Q: Which surface of the target, a DUF6471 domain-containing protein from Pseudomonadota, does this antibody Fv cover?

Target: MTGIEWSERAKALLKAELKRRNVGYRELAEKLTAMGIPETERNIANKISRGGFTAAFLLQCLSAIDCHTLRLSDG

Starting Fv: VH: QVQLVQSGAEVKKPGSSVKVSCKASGYTFDKYHMHWVRQAPGQGLEWMGIIFIYSGLTYYNQRFKGRVTITADESTSTAYMELSSLRSEDTAVYYCARGDRGELSLDYWGQGTLVTVSS VL: DIVMTQTPLSLSVTPGQPASISCRSSQSLLNFAGDTYLHWYLQKPGQSPQLLIYKVSNRFSGVPDRFSGSGSGTDFTLKISRVEAEDVGVYYCMQGTAMPPTFGQGTKLEIK

Here is the predicted structure of the unmutated complex.
């Protein structure tokens, strides 16, 4: 699996967890900023759209939406 | 036209609390954030905290050790800042300021509320 | 907390002459997405602060084009190409890149 394919998978996982919790990018930015990590809706949209965001960013987002586990495979 | 109108000046004794209001008009209240900033006489600006009107989340400057509480009432488009356990060092003008969602800037400010803490 | 240091703290300028105010941060204000949340405010005598410049170099609505901002990383500058009497007051830089947001100590501009 190429690096681009891994980036697309990371994007898909994050978007899926956001959708499950009905959390949009505006609300995510507010949650992150309330944790002391300043973010904007525009900046989040750009990061997620590009994929290849850092592991730290992914962990921050998952923490902000109270996601304590992430399954890396469907089966 | 965006307008932020704050409650009037207050004189308080040490150990009491003050609650300053900030009524917003001219924009959709929950589309923006509200910050509070204070300025002691002859001094610079000190950021106190923020409320995200849409989510109700807050973040406070740790310098206040939990003495600050920021709330909002969407039905009246009004934000509030309460500062407890007042000390003479809390004598200042308190400002509300609208937070721009995209730029993290303070684009419109209230007129300020003087809070004087004296025995 | 990010410390914001302004120089000079006081500036006396002949009308029509340029003015320059420096703001330095204790750490870089560039975030992951390439944005720099460095803003400039003017507090005229007896008034609330007003936004002049946001994100380093963008003039806020209604701000005259004689005001300009520049800089990157830790070093930022506000310039006024031709100072007018209405420009008197205290200028503050502010960073929004890290929590809590912090202000510089202010630069008082006077007409001599």
């Amino acid at each position: 699996m190429t690096g681009i394919e891994w980036s697309e998978r990371a994007k898909a996982l994050l978007k899926a967890e956001l959708k499950r919790r009905n959390v949009g990018y505006r609300e995510l930015a507010e949650k992150l900023t309330a944790m002391g990590i300043p973010e904007t809706e525009r900046n989040i949209a750009n990061k997620i759209s590009r994929g290849g965001f850092t592991a730290a960013f992914l962990l921050q987002c998952l923490s902000a939406i109270d996601c304590h586990t992430l399954r890396l495979s469907d089966g | 036209q965006v307008q932020l109108v704050q409650s009037g000046a207050e004189v308080k004794k040490p150990g009491s609390s003050v609650k300053v209001s900030c009524k917003a008009s001219g924009y959709t209240f929950d589309k923006y954030h509200m910050h509070w900033v204070r300025q002691a006489p002859g001094q610079g600006l000190e950021w106190m905290g923020i409320i995200f009107i849409y989510s109700g989340l807050t973040y406070y400057n740790q310098r206040f050790k939990g003495r600050v509480t920021i709330t909002a009432d969407e039905s009246t488009s009004t934000a509030y800042m309460e500062l407890s356990s007042l000390r003479s060092e809390d004598t200042a003008v308190y400002y509300c300021a609208r937070g721009d969602r995209g730029e993290l800037s303070l684009d419109y400010w209230g007129q300020g509320t003087l809070v004087t803490v004296s025995s | 907390d990010i410390v914001m240091t302004q120089t000079p703290l006081s500036l006396s300028v002949t009308p029509g002459q340029p003015a320059s105010i420096s703001c330095r941060s204790s750490q870089s204000l560039l975030n992951f997405a390439g944005d720099t949340y460095l803003h400039w405010y003017l507090q005229k005598p007896g008034q609330s602060p007003q936004l002049l410049i946001y994100k380093v170099s963008n003039r806020f609505s209604g701000v005259p084009d004689r005001f300009s901002g520049s800089g990157s990383g830790t070093d930022f500058t506000l310039k006024i190409s031709r100072v007018e009497a209405e420009d008197v007051g205290v200028y503050y830089c502010m960073q929004g890149t890290a929590m809590p947001p912090t202000f510089g100590q202010g630069t008082k501009l006077e007409i001599k």

A: It covers a mostly helical, highly charged surface, including a loop between helices. All structures and binding effects described here are predicted, not measured. Numbering runs sequentially along each chain, without an antibody scheme. Binder residues carry VH or VL, and all others are the target's.

Q: What does VH Lys31→Asp do?

A: It ranks higher than the start and becomes the reference, the design that later changes build on and are compared with. In CDR-H1, the lysine hardly reaches target Arg26, whereas the aspartate forms a salt bridge with it. Pairing opposite charges probably explains the gain.

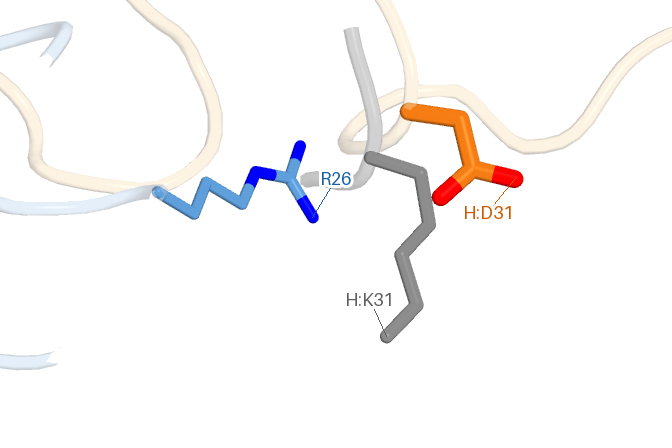
VH Lys31→Asp beside target Arg26, with the old side chain gray, the new one orange and the target blue. In every panel, a dashed line is a polar contact in that particular model; only those that persist from model to model count as bonds in the text.

Q: How about VH Tyr54→Phe with VH Arg101→Gly?

A: The pair ranks far lower and is dropped. In the reference, VH Tyr54 rests against Arg26 and Glu30, while VH Arg101 in CDR-H3 lies against Arg26 and forms a salt bridge with Glu41. The variant cannot be placed reliably on the target, so losing that bridge is only a possible cause.

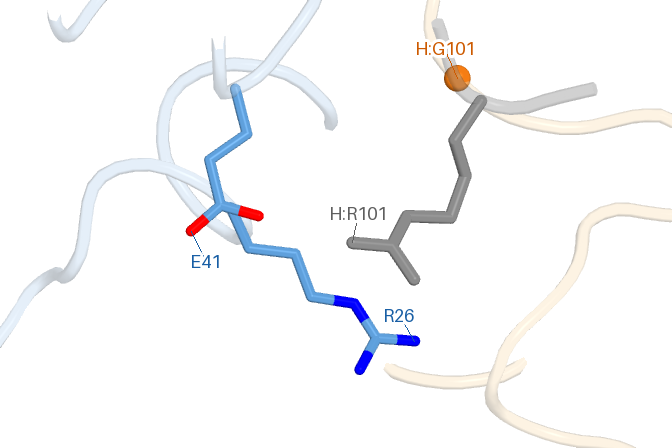
VH Arg101→Gly with target Arg26 and Glu41.

Q: And VH Ser55→Thr with VH Gly102→Glu?

A: This is a far better predicted binder, and both changes are kept. The CDR-H2 threonine retains serine's hydrogen bonds to Glu30 and adds packing against Glu27 and Glu30. Where glycine only grazes Thr40, the CDR-H3 glutamate hydrogen-bonds to it and to the backbone of Glu41 and Arg42, also forming a salt bridge with Arg42. Together these gains seem to outweigh the nearby negative charge of Glu41 and a lost hydrogen bond from VL Asp35 to Asn43.

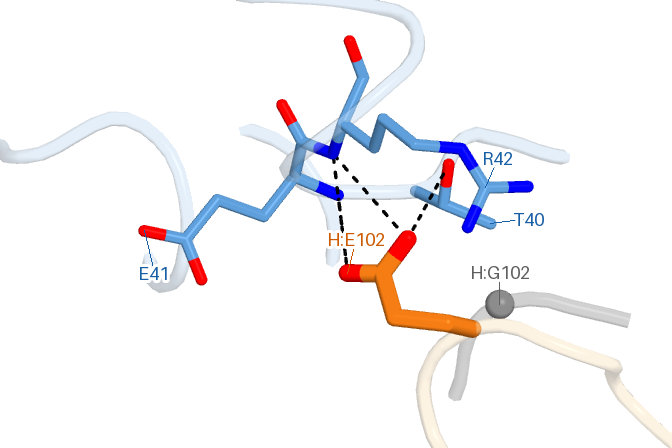
VH Gly102→Glu with target Thr40, Glu41 and Arg42.

Q: What comes of VL Phe32→Glu and VL Ala33→Asp, in CDR-L1?

A: The design is more likely to bind, by the model, and becomes the reference. Before, phenylalanine lies against Lys47 and alanine skims Asn43 and Arg50. Now both acids form salt bridges with Lys47, the new aspartate packs against Asn43, and VL Asp35 regains its hydrogen bond. Attraction to the lysine apparently exceeds repulsion from nearby Glu39, though neither change can be credited alone.

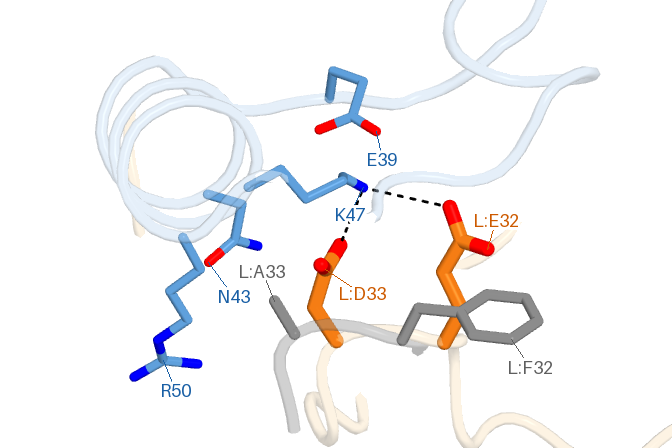
VL Phe32→Glu and VL Ala33→Asp with target Glu39, Asn43, Lys47 and Arg50.

Q: Where do VH Phe52→Ser and VH Thr58→Ile leave things?

A: The ranking is about the same, so the reference stays. The small serine keeps phenylalanine's contact with Glu30 but not with Thr33 or Ala34, and either residue at VH position 58 only brushes Ala34. Elsewhere, VH Tyr59 gains packing against Met35, while VH Glu102 and VL Met99 lose some of theirs. The contacts do not explain why these losses cost so little.

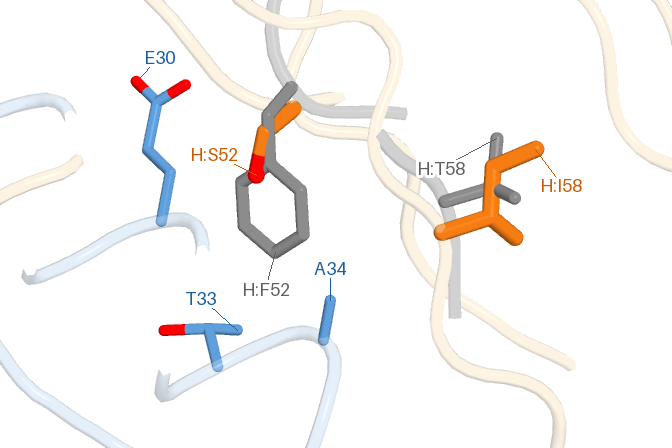
VH Phe52→Ser and VH Thr58→Ile with target Glu30, Thr33 and Ala34.

Q: What about VH Glu102→Tyr with VL Lys55→Tyr?

A: That makes a far poorer predicted binder, and neither is kept. The VH tyrosine leans on Arg42 but lacks glutamate's hydrogen bonds to Thr40 and the adjoining backbone. In CDR-L2, the VL tyrosine replaces a positive charge near Arg42 with a hydrogen bond to it. That looks favorable, so suspicion falls on the VH change.

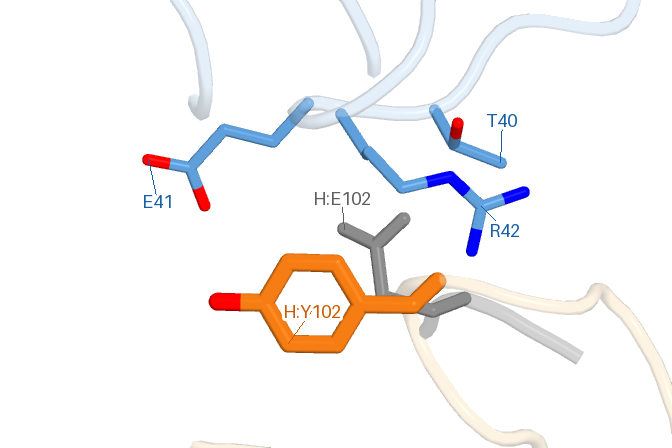
VH Glu102→Tyr with target Thr40, Glu41 and Arg42.

Q: How does the round with VH His33→Tyr and VH Phe52→Leu go?

A: It ranks higher, and both changes carry forward. Tyrosine sits against Glu30 as histidine does, and leucine covers Glu30, Thr33 and Ala34 as phenylalanine does. VH Tyr59 picks up Met35, while VL Met99 loses Thr33. The pair may fit the helix more snugly, but such similar contacts offer no clear explanation.

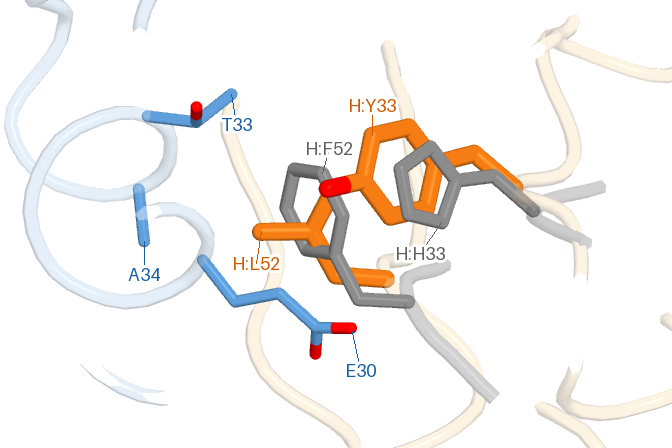
VH Phe52→Leu and VH His33→Tyr with target Glu30, Thr33 and Ala34.

Q: And VH Ser105→Asn with VL Gly96→Phe?

A: Predicted binding is essentially unchanged, and the reference stands. Neither residue at VH position 105 holds a steady contact with the target. In CDR-L3, phenylalanine packs against Pro38, which glycine scarcely reaches, but the added contact brings no evident benefit.

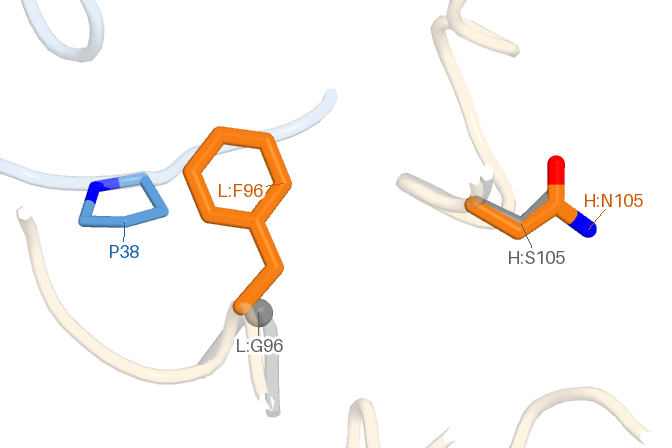
VL Gly96→Phe and VH Ser105→Asn with target Pro38.

Q: What does VH Tyr33→Asp do alone?

A: It leaves the design far less likely to bind, by the model, so tyrosine stays. Packing against Glu30 gives way to a salt bridge with Arg20 as the binder shifts on the target. VH Arg101 loses its bridge to Glu41, and VH Glu102 loses hydrogen bonds to Thr40 and the Glu41 backbone. Repulsion between the new acid and Glu30 plausibly drives the shift.

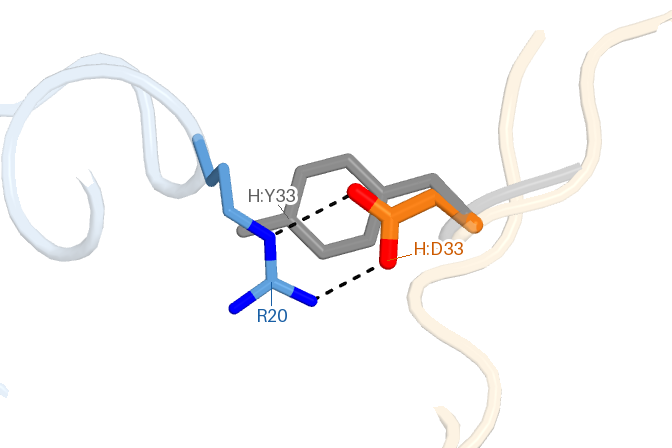
VH Tyr33→Asp with target Arg20, the old binder laid onto the new pose.

Q: How do VH Glu102→Asp and VL Met99→Thr fare?

A: They rank lower and are set aside. Aspartate keeps the charge but is a carbon shorter, apparently too short for glutamate's hydrogen bonds, and it only grazes Thr40 and Arg42. The VL threonine keeps methionine's contact with Gly36 and adds a hydrogen bond to its backbone, but gives up Pro38. Either change could contribute.

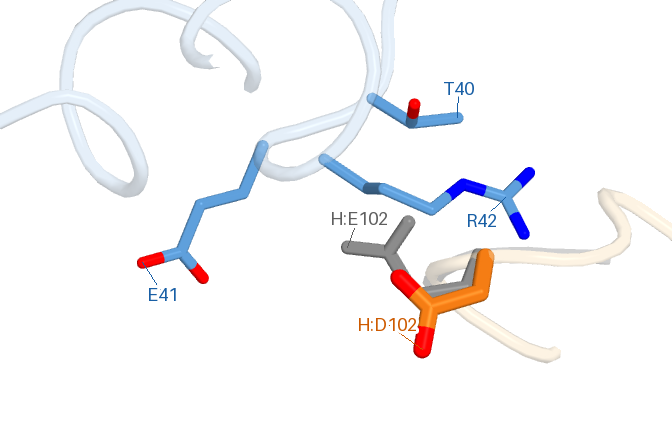
VH Glu102→Asp with target Thr40, Glu41 and Arg42.

Q: And VH Glu102→Thr with VL Glu32→Asn?

A: This design ranks far below the reference, which stays. Threonine also misses the hydrogen bonds around Thr40. The VL asparagine turns a salt bridge with Lys47 into a hydrogen bond, while VL Asp33 loses its own bridge and VL Asp35 its bond to Asn43. Weakening both patches at once may explain the size of the drop.

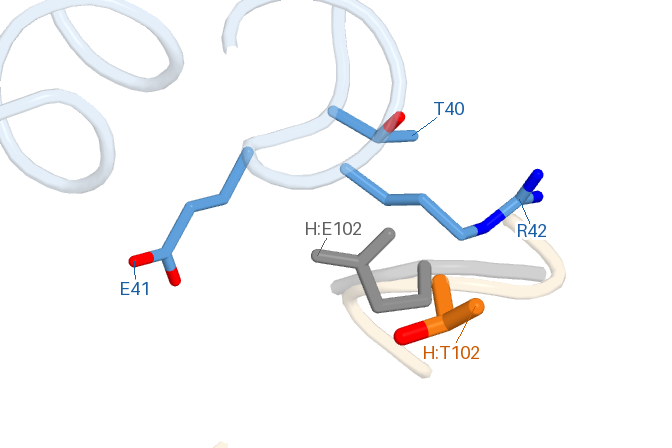
VH Glu102→Thr with target Thr40, Glu41 and Arg42.

Q: What happens with VH Tyr54→Arg and VH Leu57→Ile?

A: The result is a much poorer predicted binder and is not kept. Arginine still lies against Arg26, but brings a like charge and lacks tyrosine's contact with Glu30. Leucine packs against Lys31 and Ala34, whereas isoleucine hardly meets Ala34. VH Thr55 also loses its hydrogen bonds to Glu30, and VH Leu52 its contact with Ala34, suggesting that CDR-H2 sits less well overall.

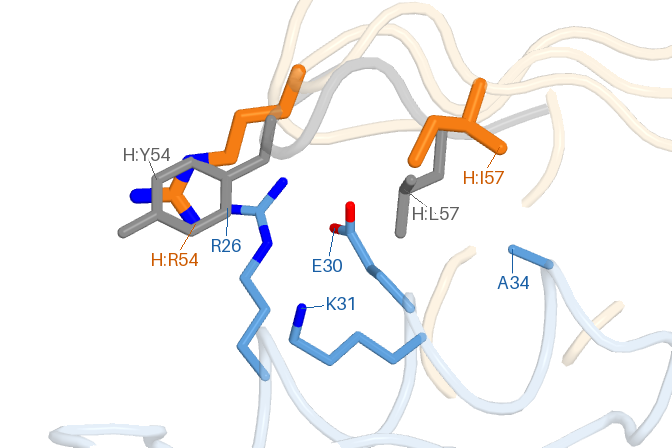
VH Tyr54→Arg and VH Leu57→Ile with target Arg26, Glu30, Lys31 and Ala34.

Q: What about VH Arg101→Asn with VL Asp35→Ser?

A: By the model, binding is far less likely, so the reference holds. Asparagine removes a positive charge near Arg26 but also the bridge to Glu41, and serine drops the hydrogen bond to Asn43. VH Glu102 loses its bond to Thr40, and VL Asp33 trades its Lys47 bridge for a hydrogen bond to Asn43. A new bridge from VH Glu103 to Arg42 evidently does not compensate.

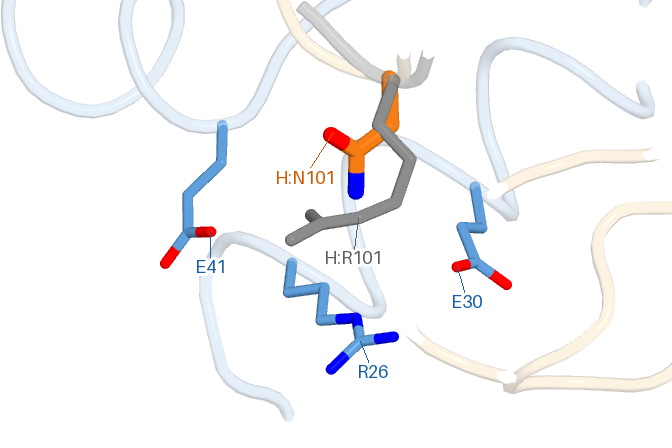
VH Arg101→Asn with target Arg26, Glu30 and Glu41.

Q: How does VH Leu57→Ile do alongside VL Asp33→Gln?

A: This round ranks far lower, and both changes are discarded. Isoleucine keeps Ala34 but loses Lys31, and VH Tyr59 comes away from Met35. The neutral glutamine touches Asn43 and Lys47 without aspartate's salt bridge. The lost packing and the lost charge may both matter.

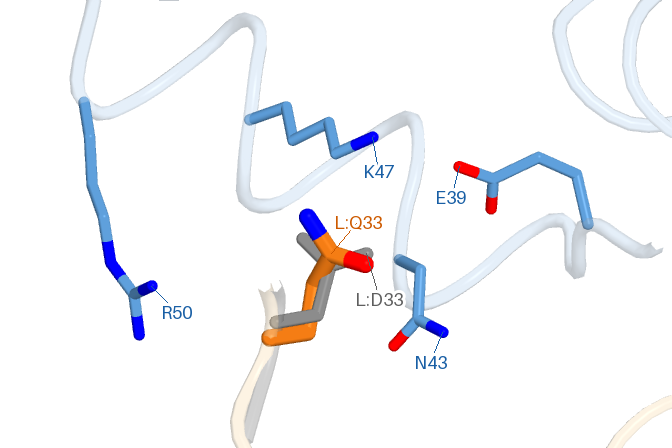
VL Asp33→Gln with target Glu39, Asn43, Lys47 and Arg50.

Q: And VH Thr58→Ser by itself?

A: It ranks about level with the reference and is not adopted. Both side chains only brush Ala34, so threonine's extra methyl group seems to do little here.

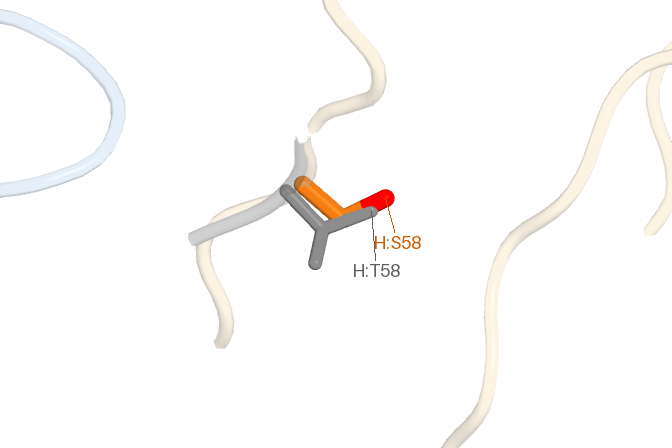
VH Thr58→Ser, with no target residue close enough to be drawn.

Q: What do VL Gly96→Val and VL Ala98→Phe do?

A: They give a comparable predicted binder, leaving the reference in place. Both CDR-L3 positions stay at the fringe of Pro38 despite the added bulk. VL Asp33 gains packing against Lys47, to no apparent effect.

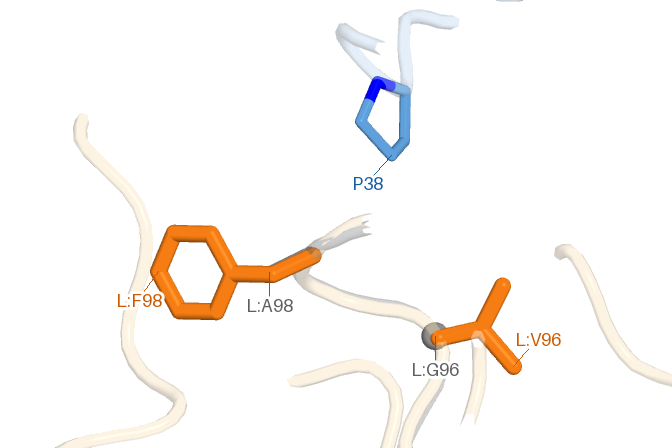
VL Gly96→Val and VL Ala98→Phe with target Pro38.

Q: Which design ranks highest overall?

A: It combines VH Lys31→Asp, VH His33→Tyr, VH Phe52→Leu, VH Ser55→Thr, VH Gly102→Glu, VL Phe32→Glu and VL Ala33→Asp. It ranks far above the start, and its interface is predicted with confidence.

Its sequence: VH: QVQLVQSGAEVKKPGSSVKVSCKASGYTFDDYYMHWVRQAPGQGLEWMGIILIYTGLTYYNQRFKGRVTITADESTSTAYMELSSLRSEDTAVYYCARGDREELSLDYWGQGTLVTVSS VL: DIVMTQTPLSLSVTPGQPASISCRSSQSLLNEDGDTYLHWYLQKPGQSPQLLIYKVSNRFSGVPDRFSGSGSGTDFTLKISRVEAEDVGVYYCMQGTAMPPTFGQGTKLEIK

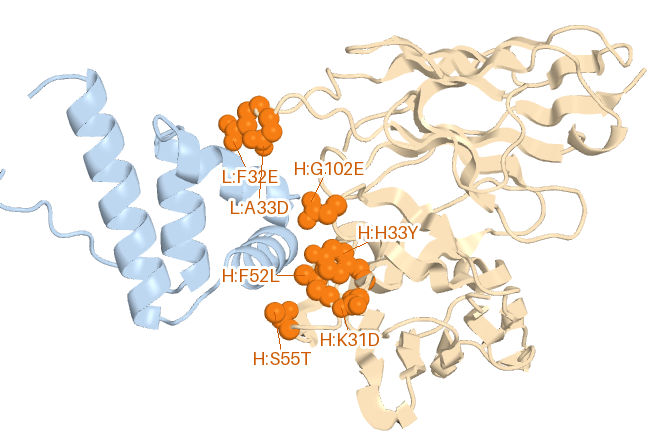
The whole final complex, with the target pale blue, the binder pale orange and side chains that differ from the start as orange spheres.

Q: So what does this target want from a binder?

A: The predictions favor acids facing its basic residues: VH Asp31 at Arg26, and VL Glu32 and VL Asp33 at Lys47. They also favor VH Glu102, long enough to hydrogen-bond to Thr40 and the adjoining backbone, with VH Arg101 bridging to Glu41. Every design that gives up either of those two ranks lower, though always with a second change present.

Along the target helix from Glu27 to Ala34, they favor uncharged side chains that pack closely: VH Tyr33, VH Leu52, VH Tyr54, VH Leu57 and the hydrogen-bonding VH Thr55. VH positions 58 and 105 and VL positions 96 and 98 seem indifferent to the substitutions tried.

The predictions argue against an acid at VH position 33 and, less cleanly, against arginine at VH position 54, isoleucine at VH position 57, or neutral replacements for the acids facing Lys47.